User: The target is a YopX family protein from Robinsoniella, possibly just one domain of it, and the binder is an 82-residue minibinder. Where do they meet?

Target: MKVGANMRQIIFRGKQIGTGKWIQGYLFRIWDRAYILWGTCNDIPCRIEVEPETVCQGTGLKDKNDKEIYEGDIFVMNDPRLKHTVEWHDTGFMGKQHGTYGSYVGLSHWRDKIVVIGNVHDN

Starting binder: MKKEALKLLLKLIKENGLEEKAEEKEFDDFSPEMQEFAKEIVENAEEMSEEIFASLIGGIAKGSPNFLIAIYKSLEKLIEEN

The two are predicted to dock like this:
């Protein structure tokens, strides 16, 4: 990352502690805790504590239903039996096919076929 | 990391036209809540990658410009003391 050059807004989400609801915004980490910051409360961003293990970086890409694709998302394409999980691979986020070793598909190339059906942290 | 974070904060202050406001304010002029949160961000800036920190500060600049100034003042003081 180059400060200033590639500093676009990076959106994260995490599951709010207590409710389990997905909350999205800017990430702030302190020790073993994580917060999502969004909006403004009395001249300070509102902050919501989330489960640190559930923090997922947005890829900046949307699936065919205009749903934002996040790290850890599970998706299918034409064959609903073939699931993929979004993870960082080499230089970018890719979809790793379940039940294989090292089979990846590019998210940007296939976005018109991608349907997000869940995330590894959904339960 | 601290000097790079300070350069980013100053850049955003300039881009948002906040230089005069930043010079008029002292860190102690901000609310206790703002002072505390600003210190938390500055003290934990190295716990985040440069990319994540920049995204956080960029979001703050858009929504909470007074808080951006408080963060800048907190970090400036920390660097001068070290």
């Amino acid at each position: 990352m180059k400060v200033g050059a590639n500093m676009r807004q990076i959106i994260f989400r995490g599951k709010q502690i207590g409710t389990g609801k997905w909350i999205q915004g800017y990430l702030f980490r302190i020790w073993d805790r994580a917060y999502i910051l969004w909006g403004t409360c009395n001249d300070i961003p509102c902050r919501i504590e989330v489960e640190p293990e559930t923090v997922c970086q947005g890829t900046g890409l949307k699936d065919k239903n205009d749903k934002e694709i996040y790290e850890g998302d599970i998706f299918v394409m034409n064959d609903p039996r073939l699931k993929h999980t979004v993870e960082w691979h080499d230089t970018g986020f890719m979809g790793k096919q379940h039940g294989t070793y090292g089979s990846y598909v590019g998210l940007s190339h296939w976005r018109d076929k991608i349907v997000v059906i869940g995330n590894v942290h959904d339960n | 990391m601290k000097k790079e974070a300070l350069k980013l904060l100053l850049k955003l202050i300039k881009e948002n036209g906040l230089e005069e406001k930043a010079e008029e304010k002292e860190f102690d002029d901000f609310s206790p809540e703002m002072q505390e949160f600003a210190k938390e961000i500055v003290e934990n800036a190295e716990e985040m990658s440069e990319e994540i920190f920049a995204s956080l500060i960029g979001g703050i600049a858009k929504g909470s410009p007074n808080f951006l100034i408080a963060i800048y003042k907190s970090l400036e003081k920390l660097i001068e003391e070290n």

Model: The site is mostly strands, with greasy target residues such as F28, L37, I44 and P45 alongside polar ones such as T40 and R47. The binder faces it mainly with helices 3 and 4. Every structure, gain, loss and tie here is a computational estimate, not a measurement. Each trial changes the binder and is compared with the parent, the best design so far.

User: Binder I41, in helix 3, rests on target F28. True or false: with I41T, predicted binding falls below the parent's.

Model: True. Threonine hardly reaches F28, and binder I52 and L56 lose contacts too. The aromatic ring probably needs a larger nonpolar partner.

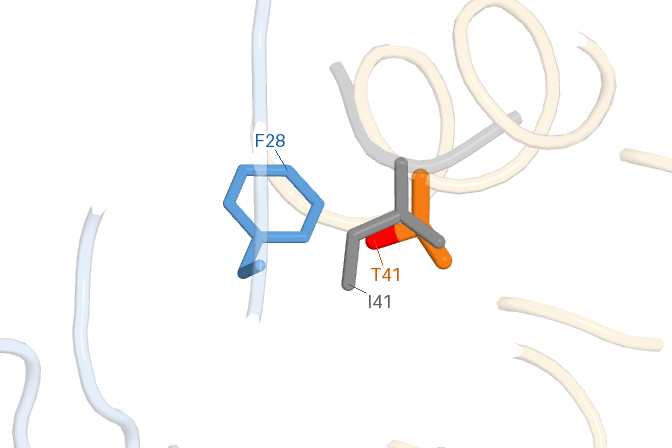
I41T beside target F28, with the old side chain gray, the new one orange and target residues blue. Each close-up shows one of several predicted models, with close polar atoms joined by dashes; the text goes by what most predictions agree on, which may be fewer bonds.

User: In helix 3, F37 lies against target F28, L37, I44 and R47, and E47 grazes target R29. In helix 4, E51 touches target I10. Up, down or flat: predicted binding after F37D/E47D/E51P?

Model: Sharply down, with no reliable pose. A charge on a greasy patch and a proline in a helix are both plausible causes.

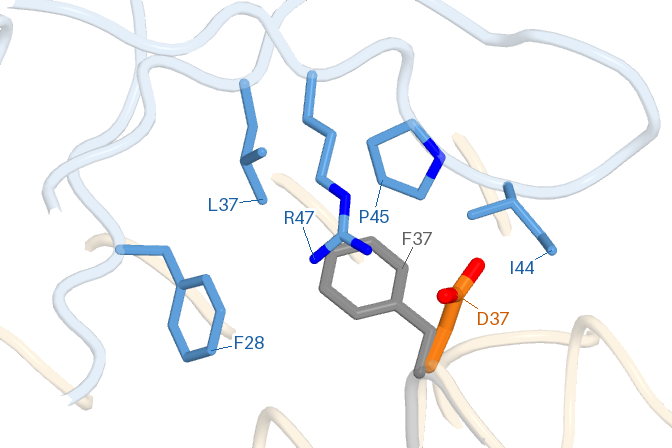
F37D laid onto the parent's pose, near target F28, L37, I44 and R47.

User: Loop residue M48 touches target F28, L56 in helix 4 touches target F28 and L37, and F67 in helix 5 touches target I44 and P45. What does M48F/L56Q/F67L do to the modelled strength of the complex?

Model: Weakens it greatly, leaving the pose uncertain. Three hydrophobic contact residues change together, so none can be singled out.

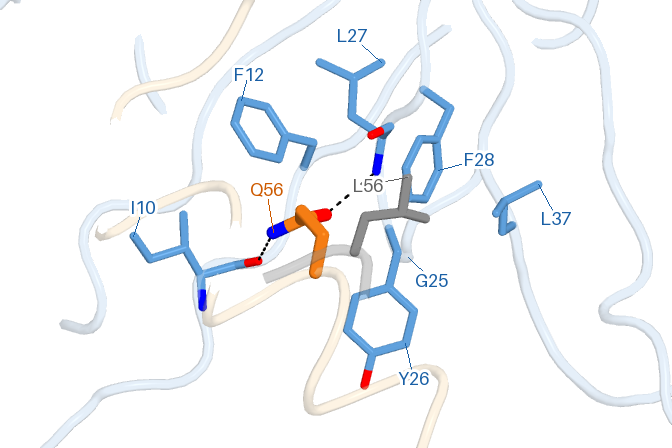
L56Q near target L27, F28 and L37.

User: S55, in helix 4, hydrogen-bonds to target I10's backbone, and loop residue S64 bonds to target T40 and touches P45. With F37 on its greasy patch, is F37L/S55A/S64Q expected to increase affinity?

Model: No, a decrease is expected. Q64 adds contacts, including a bond to target G39's backbone, but the new leucine misses target F28 and L37, and A55 loses its bond. Those losses may outweigh the gains.

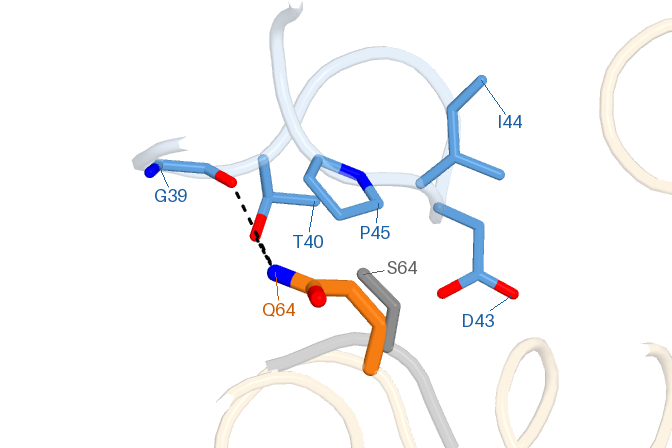
S64Q with target G39, T40, D43, I44 and P45.

User: True or false: S55Q alone, replacing that serine at target I10, lowers predicted binding.

Model: True. Glutamine bonds to target Q9 and the backbone of R8 and I10, and reaches M1. These richer contacts don't explain the drop.

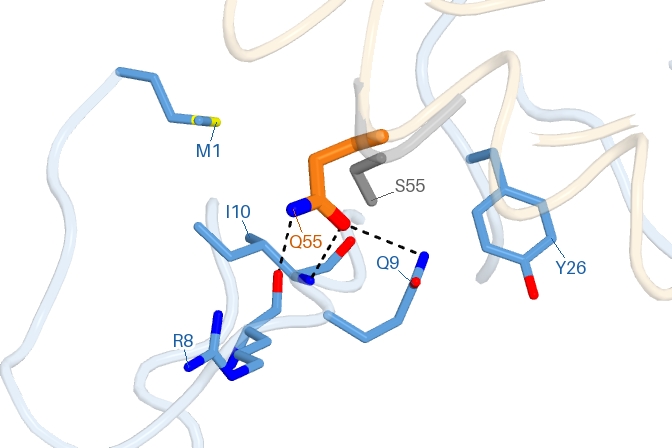
S55Q with target M1, R8, Q9 and I10.

User: Up, down or flat: predicted binding after S55N, at the same serine?

Model: Up, so this becomes the parent. Asparagine keeps the bond to target I10's backbone and adds bonds to Q9. Its amide, one carbon shorter in reach than glutamine's, probably fits this spot more comfortably.

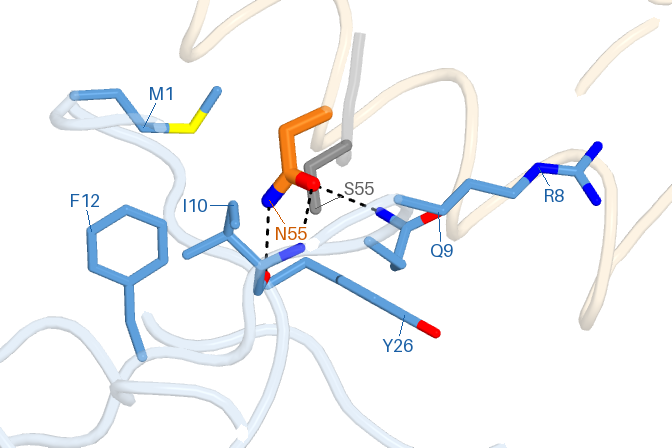
S55N with target R8, Q9 and I10.

User: L56 sits on target F28 and L37. What does L56T do to the modelled strength of the complex?

Model: Nothing notable, and the parent stays. Threonine gives up that packing but bonds to target L27's backbone, perhaps an even trade.

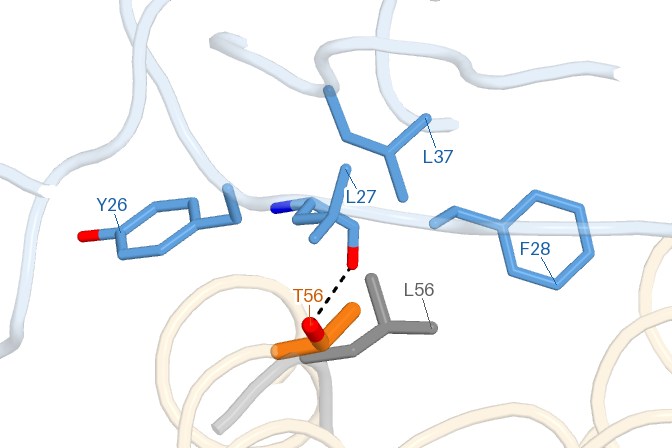
L56T with target L27, F28 and L37.

User: N55 bonds to target Q9 and I10. Is N55E expected to increase affinity?

Model: No, a large decrease is expected. Glutamate holds on to I10 but loses Q9. It is longer, charged and unable to donate a side-chain hydrogen bond, any of which could hurt.

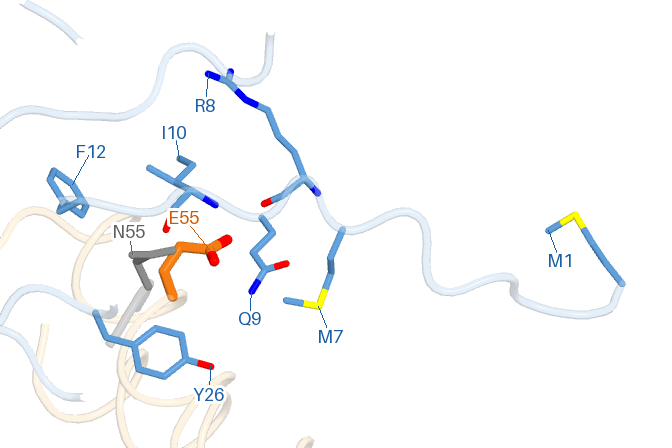
N55E with target R8, Q9 and I10.

User: Along helix 3, F37 covers its patch, N44 touches target I30 and E47 touches target W31. True or false: F37Y/N44V/E47P lowers predicted binding.

Model: True, by a wide margin. V44 adds target F28, but Y37 loses target L37, P47 has no lasting contact, and binder M48 leaves F28. Proline may distort the helix, though it isn't tested alone.

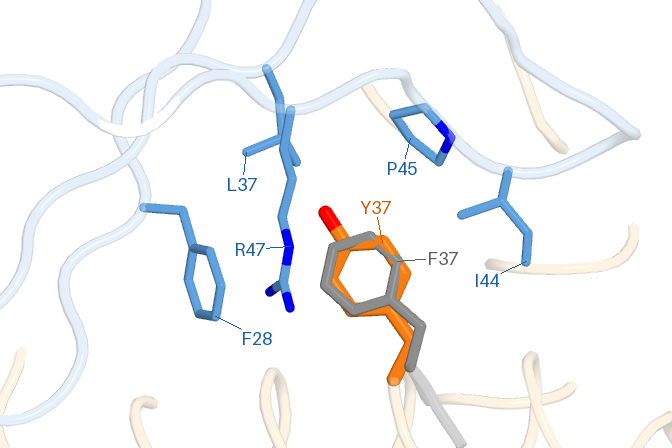
F37Y with target F28, L37, I44 and R47.

User: E23, in helix 2, has no stable target contact, while F37 and M48 both touch target F28. Up, down or flat: predicted binding after E23I/F37V/M48L?

Model: Far down, without a trustworthy pose. Valine may be too small to replace the ring, but the other changes could contribute.

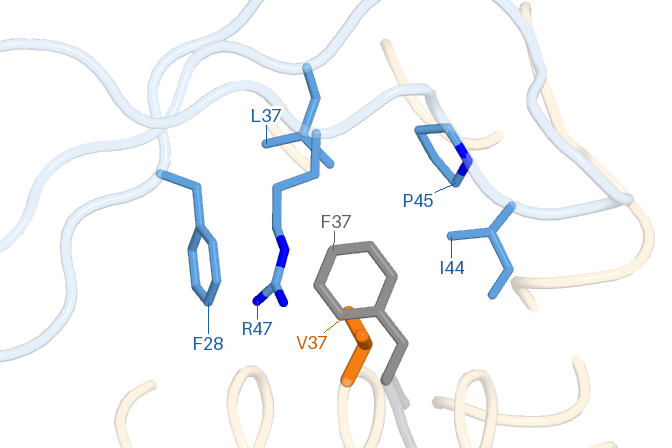
F37V near target F28, L37, I44 and R47.

User: F67 leans on target I44 and P45. What does F67Y do to the modelled strength of the complex?

Model: Weakens it severely, and no convincing pose emerges. The added hydroxyl may be awkward to accommodate at this nonpolar contact.

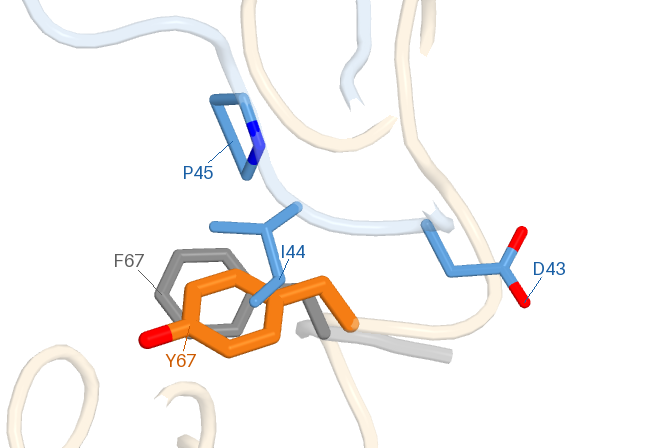
F67Y near target D43, I44 and P45.

User: In helix 4, I52 touches target L27, N55 bonds to target Q9 and I10, and G58 brushes Q9. Is I52Q/N55Q/G58A expected to increase affinity?

Model: No, a decrease is expected. Q52 trades L27 for target M1, Q55 loses the side-chain bond to Q9, and A58 still only brushes it. The result fits glutamine's earlier showing at 55, without isolating it.

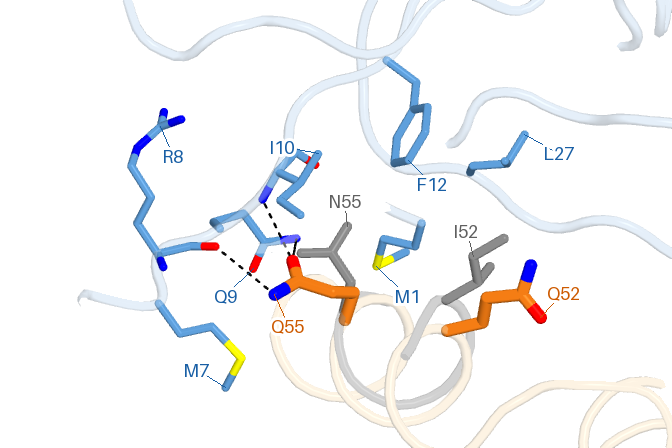
N55Q and I52Q with target M1, Q9, I10 and L27.

User: N44 touches target I30, I52 touches target L27, and N66, in helix 5, bonds to target D43. True or false: N44A/I52M/N66K lowers predicted binding.

Model: False, it improves, and all three changes carry forward. A44 meets target F28 as well as I30, M52 adds target M1, and K66 only skims D43. Binder E43 also gains a bond to target W31. A small, helix-friendly alanine may let helix 3 settle closer, but the credit belongs to the set.

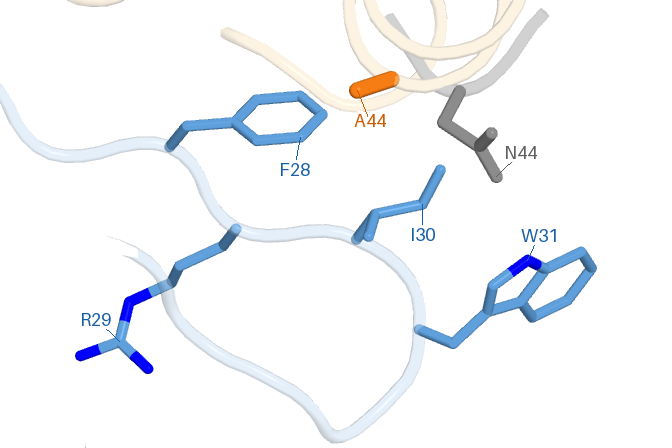
N44A with target F28, I30 and W31.

User: L56 now touches only target F28. Up, down or flat: predicted binding after L56K?

Model: Steeply down, with no dependable pose. Since threonine is tolerated on an earlier parent, the likely trouble is a long, charged side chain in a nonpolar spot.

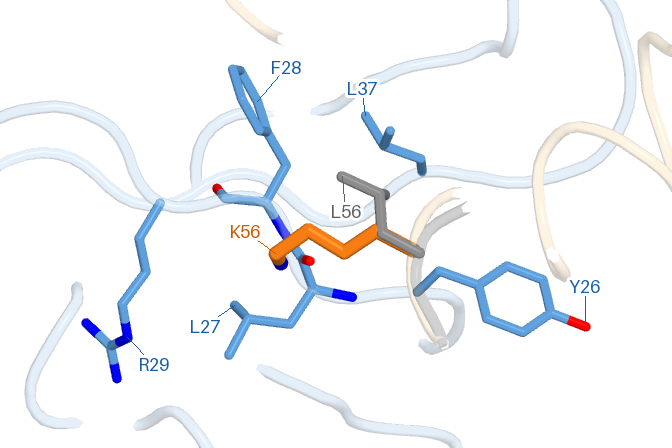
L56K laid onto the parent's pose, near target L27, F28 and L37.

User: E33, in helix 3, touches target I44. What does E33D do to the modelled strength of the complex?

Model: Nothing notable, so it isn't kept. The shorter aspartate scarcely reaches I44, suggesting this contact matters little.

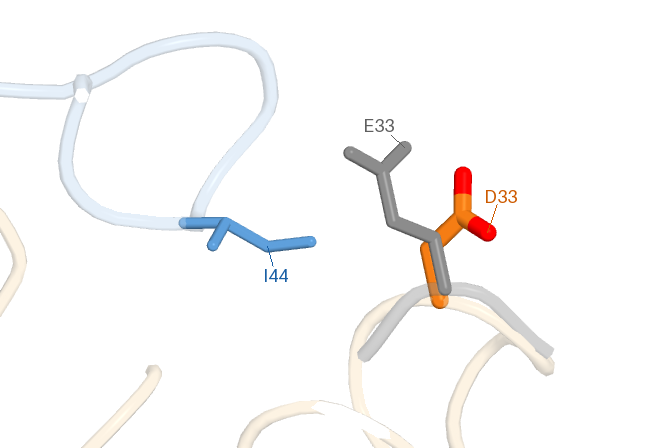
E33D beside target I44.

User: A44 sits on target F28 and I30, N55 bonds to target Q9 and I10, and S64 bonds to target G39 and T40. Is A44D/N55L/S64N expected to increase affinity?

Model: No, a large decrease is expected, and the pose is unresolved. Aspartate would put charge against greasy residues, and leucine cannot make asparagine's side-chain bonds. Either could be responsible, as could N64.

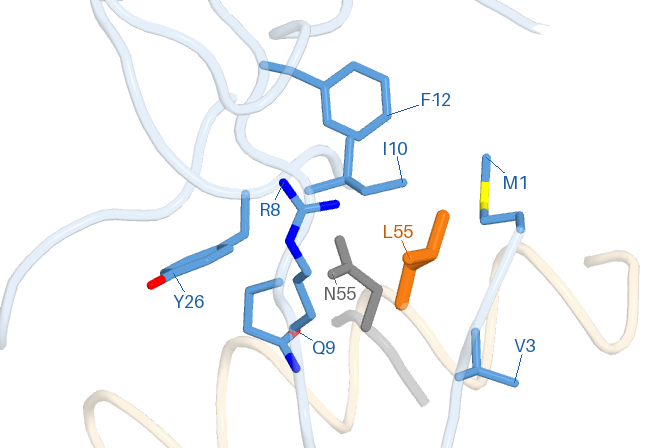
N55L near target M1, Q9 and I10.

User: In this parent, F67 touches just target P45. True or false: F67Y lowers predicted binding here.

Model: True, though less drastically than before. Tyrosine bonds to target D43's backbone and touches I44 and P45, but binder F37 loses target F28 and I44. Accommodating the hydroxyl may shift the binder at the expense of central packing.

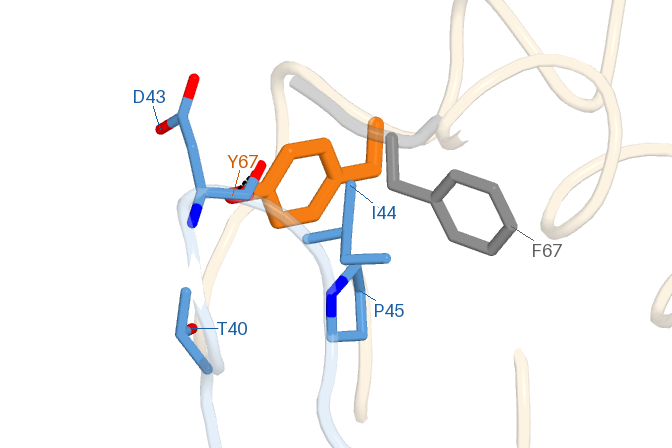
F67Y with target D43, I44 and P45.

User: E23 has no stable target contact. In helix 4, E51 grazes target M1, and G63 grazes target G39 and T40. Up, down or flat: predicted binding after E23K/E51T/G63L?

Model: Up, and all three are kept. L63 nestles against target Y26, L37, W38, G39 and P45, and its backbone bonds to T40. T51 rests on M1, while K23 still makes no lasting contact. Leucine filling space that glycine leaves empty is a likely reason, but no variant isolates it.

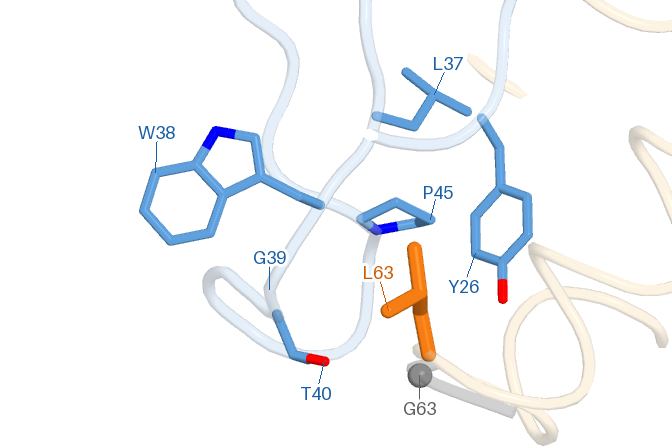
G63L with target Y26, L37, W38, G39, T40 and P45.

User: Which design is best overall?

Model: The one carrying E23K/N44A/E51T/I52M/S55N/G63L/N66K. It is predicted to bind far better than the start, with a confidently modelled interface.

Final binder: MKKEALKLLLKLIKENGLEEKAKEKEFDDFSPEMQEFAKEIVEAAEEMSETMFANLIGGIAKLSPKFLIAIYKSLEKLIEEN

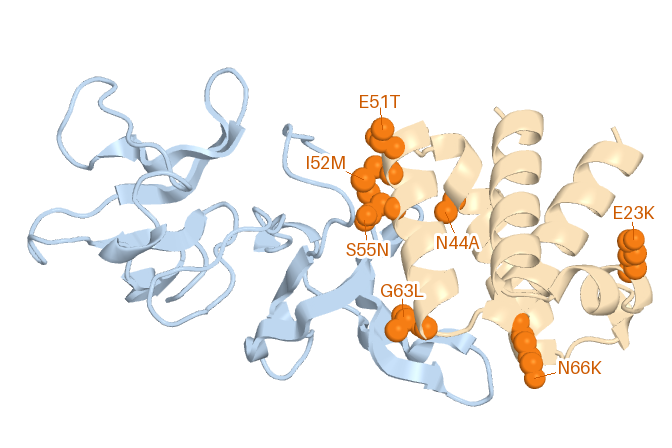
The final complex, with the target pale blue, the binder pale orange and side chains that differ from the start as orange spheres.

User: What does this target want from a binder?

Model: The predictions favor nonpolar cover for target F28, L37, I44 and P45, supplied by binder F37, I41, M48, L56, I60 and F67. Single changes support isoleucine at 41 and phenylalanine at 67, while 56 also accepts threonine. Every variant replacing F37 fares worse, though always with other changes. Alanine at 44, methionine at 52 and leucine at 63 are favored as parts of combinations.

Among polar contacts, the clearest preference is asparagine at 55, bonding to target Q9 and I10. The best design also pairs binder S64 with target T40, E40 with target R47, and E43 with target W31.

The predictions disfavor lysine at 56, glutamate or glutamine at 55, threonine at 41 and tyrosine at 67. More tentatively, they argue against prolines in the contacting helices and acidic side chains facing the greasy patch.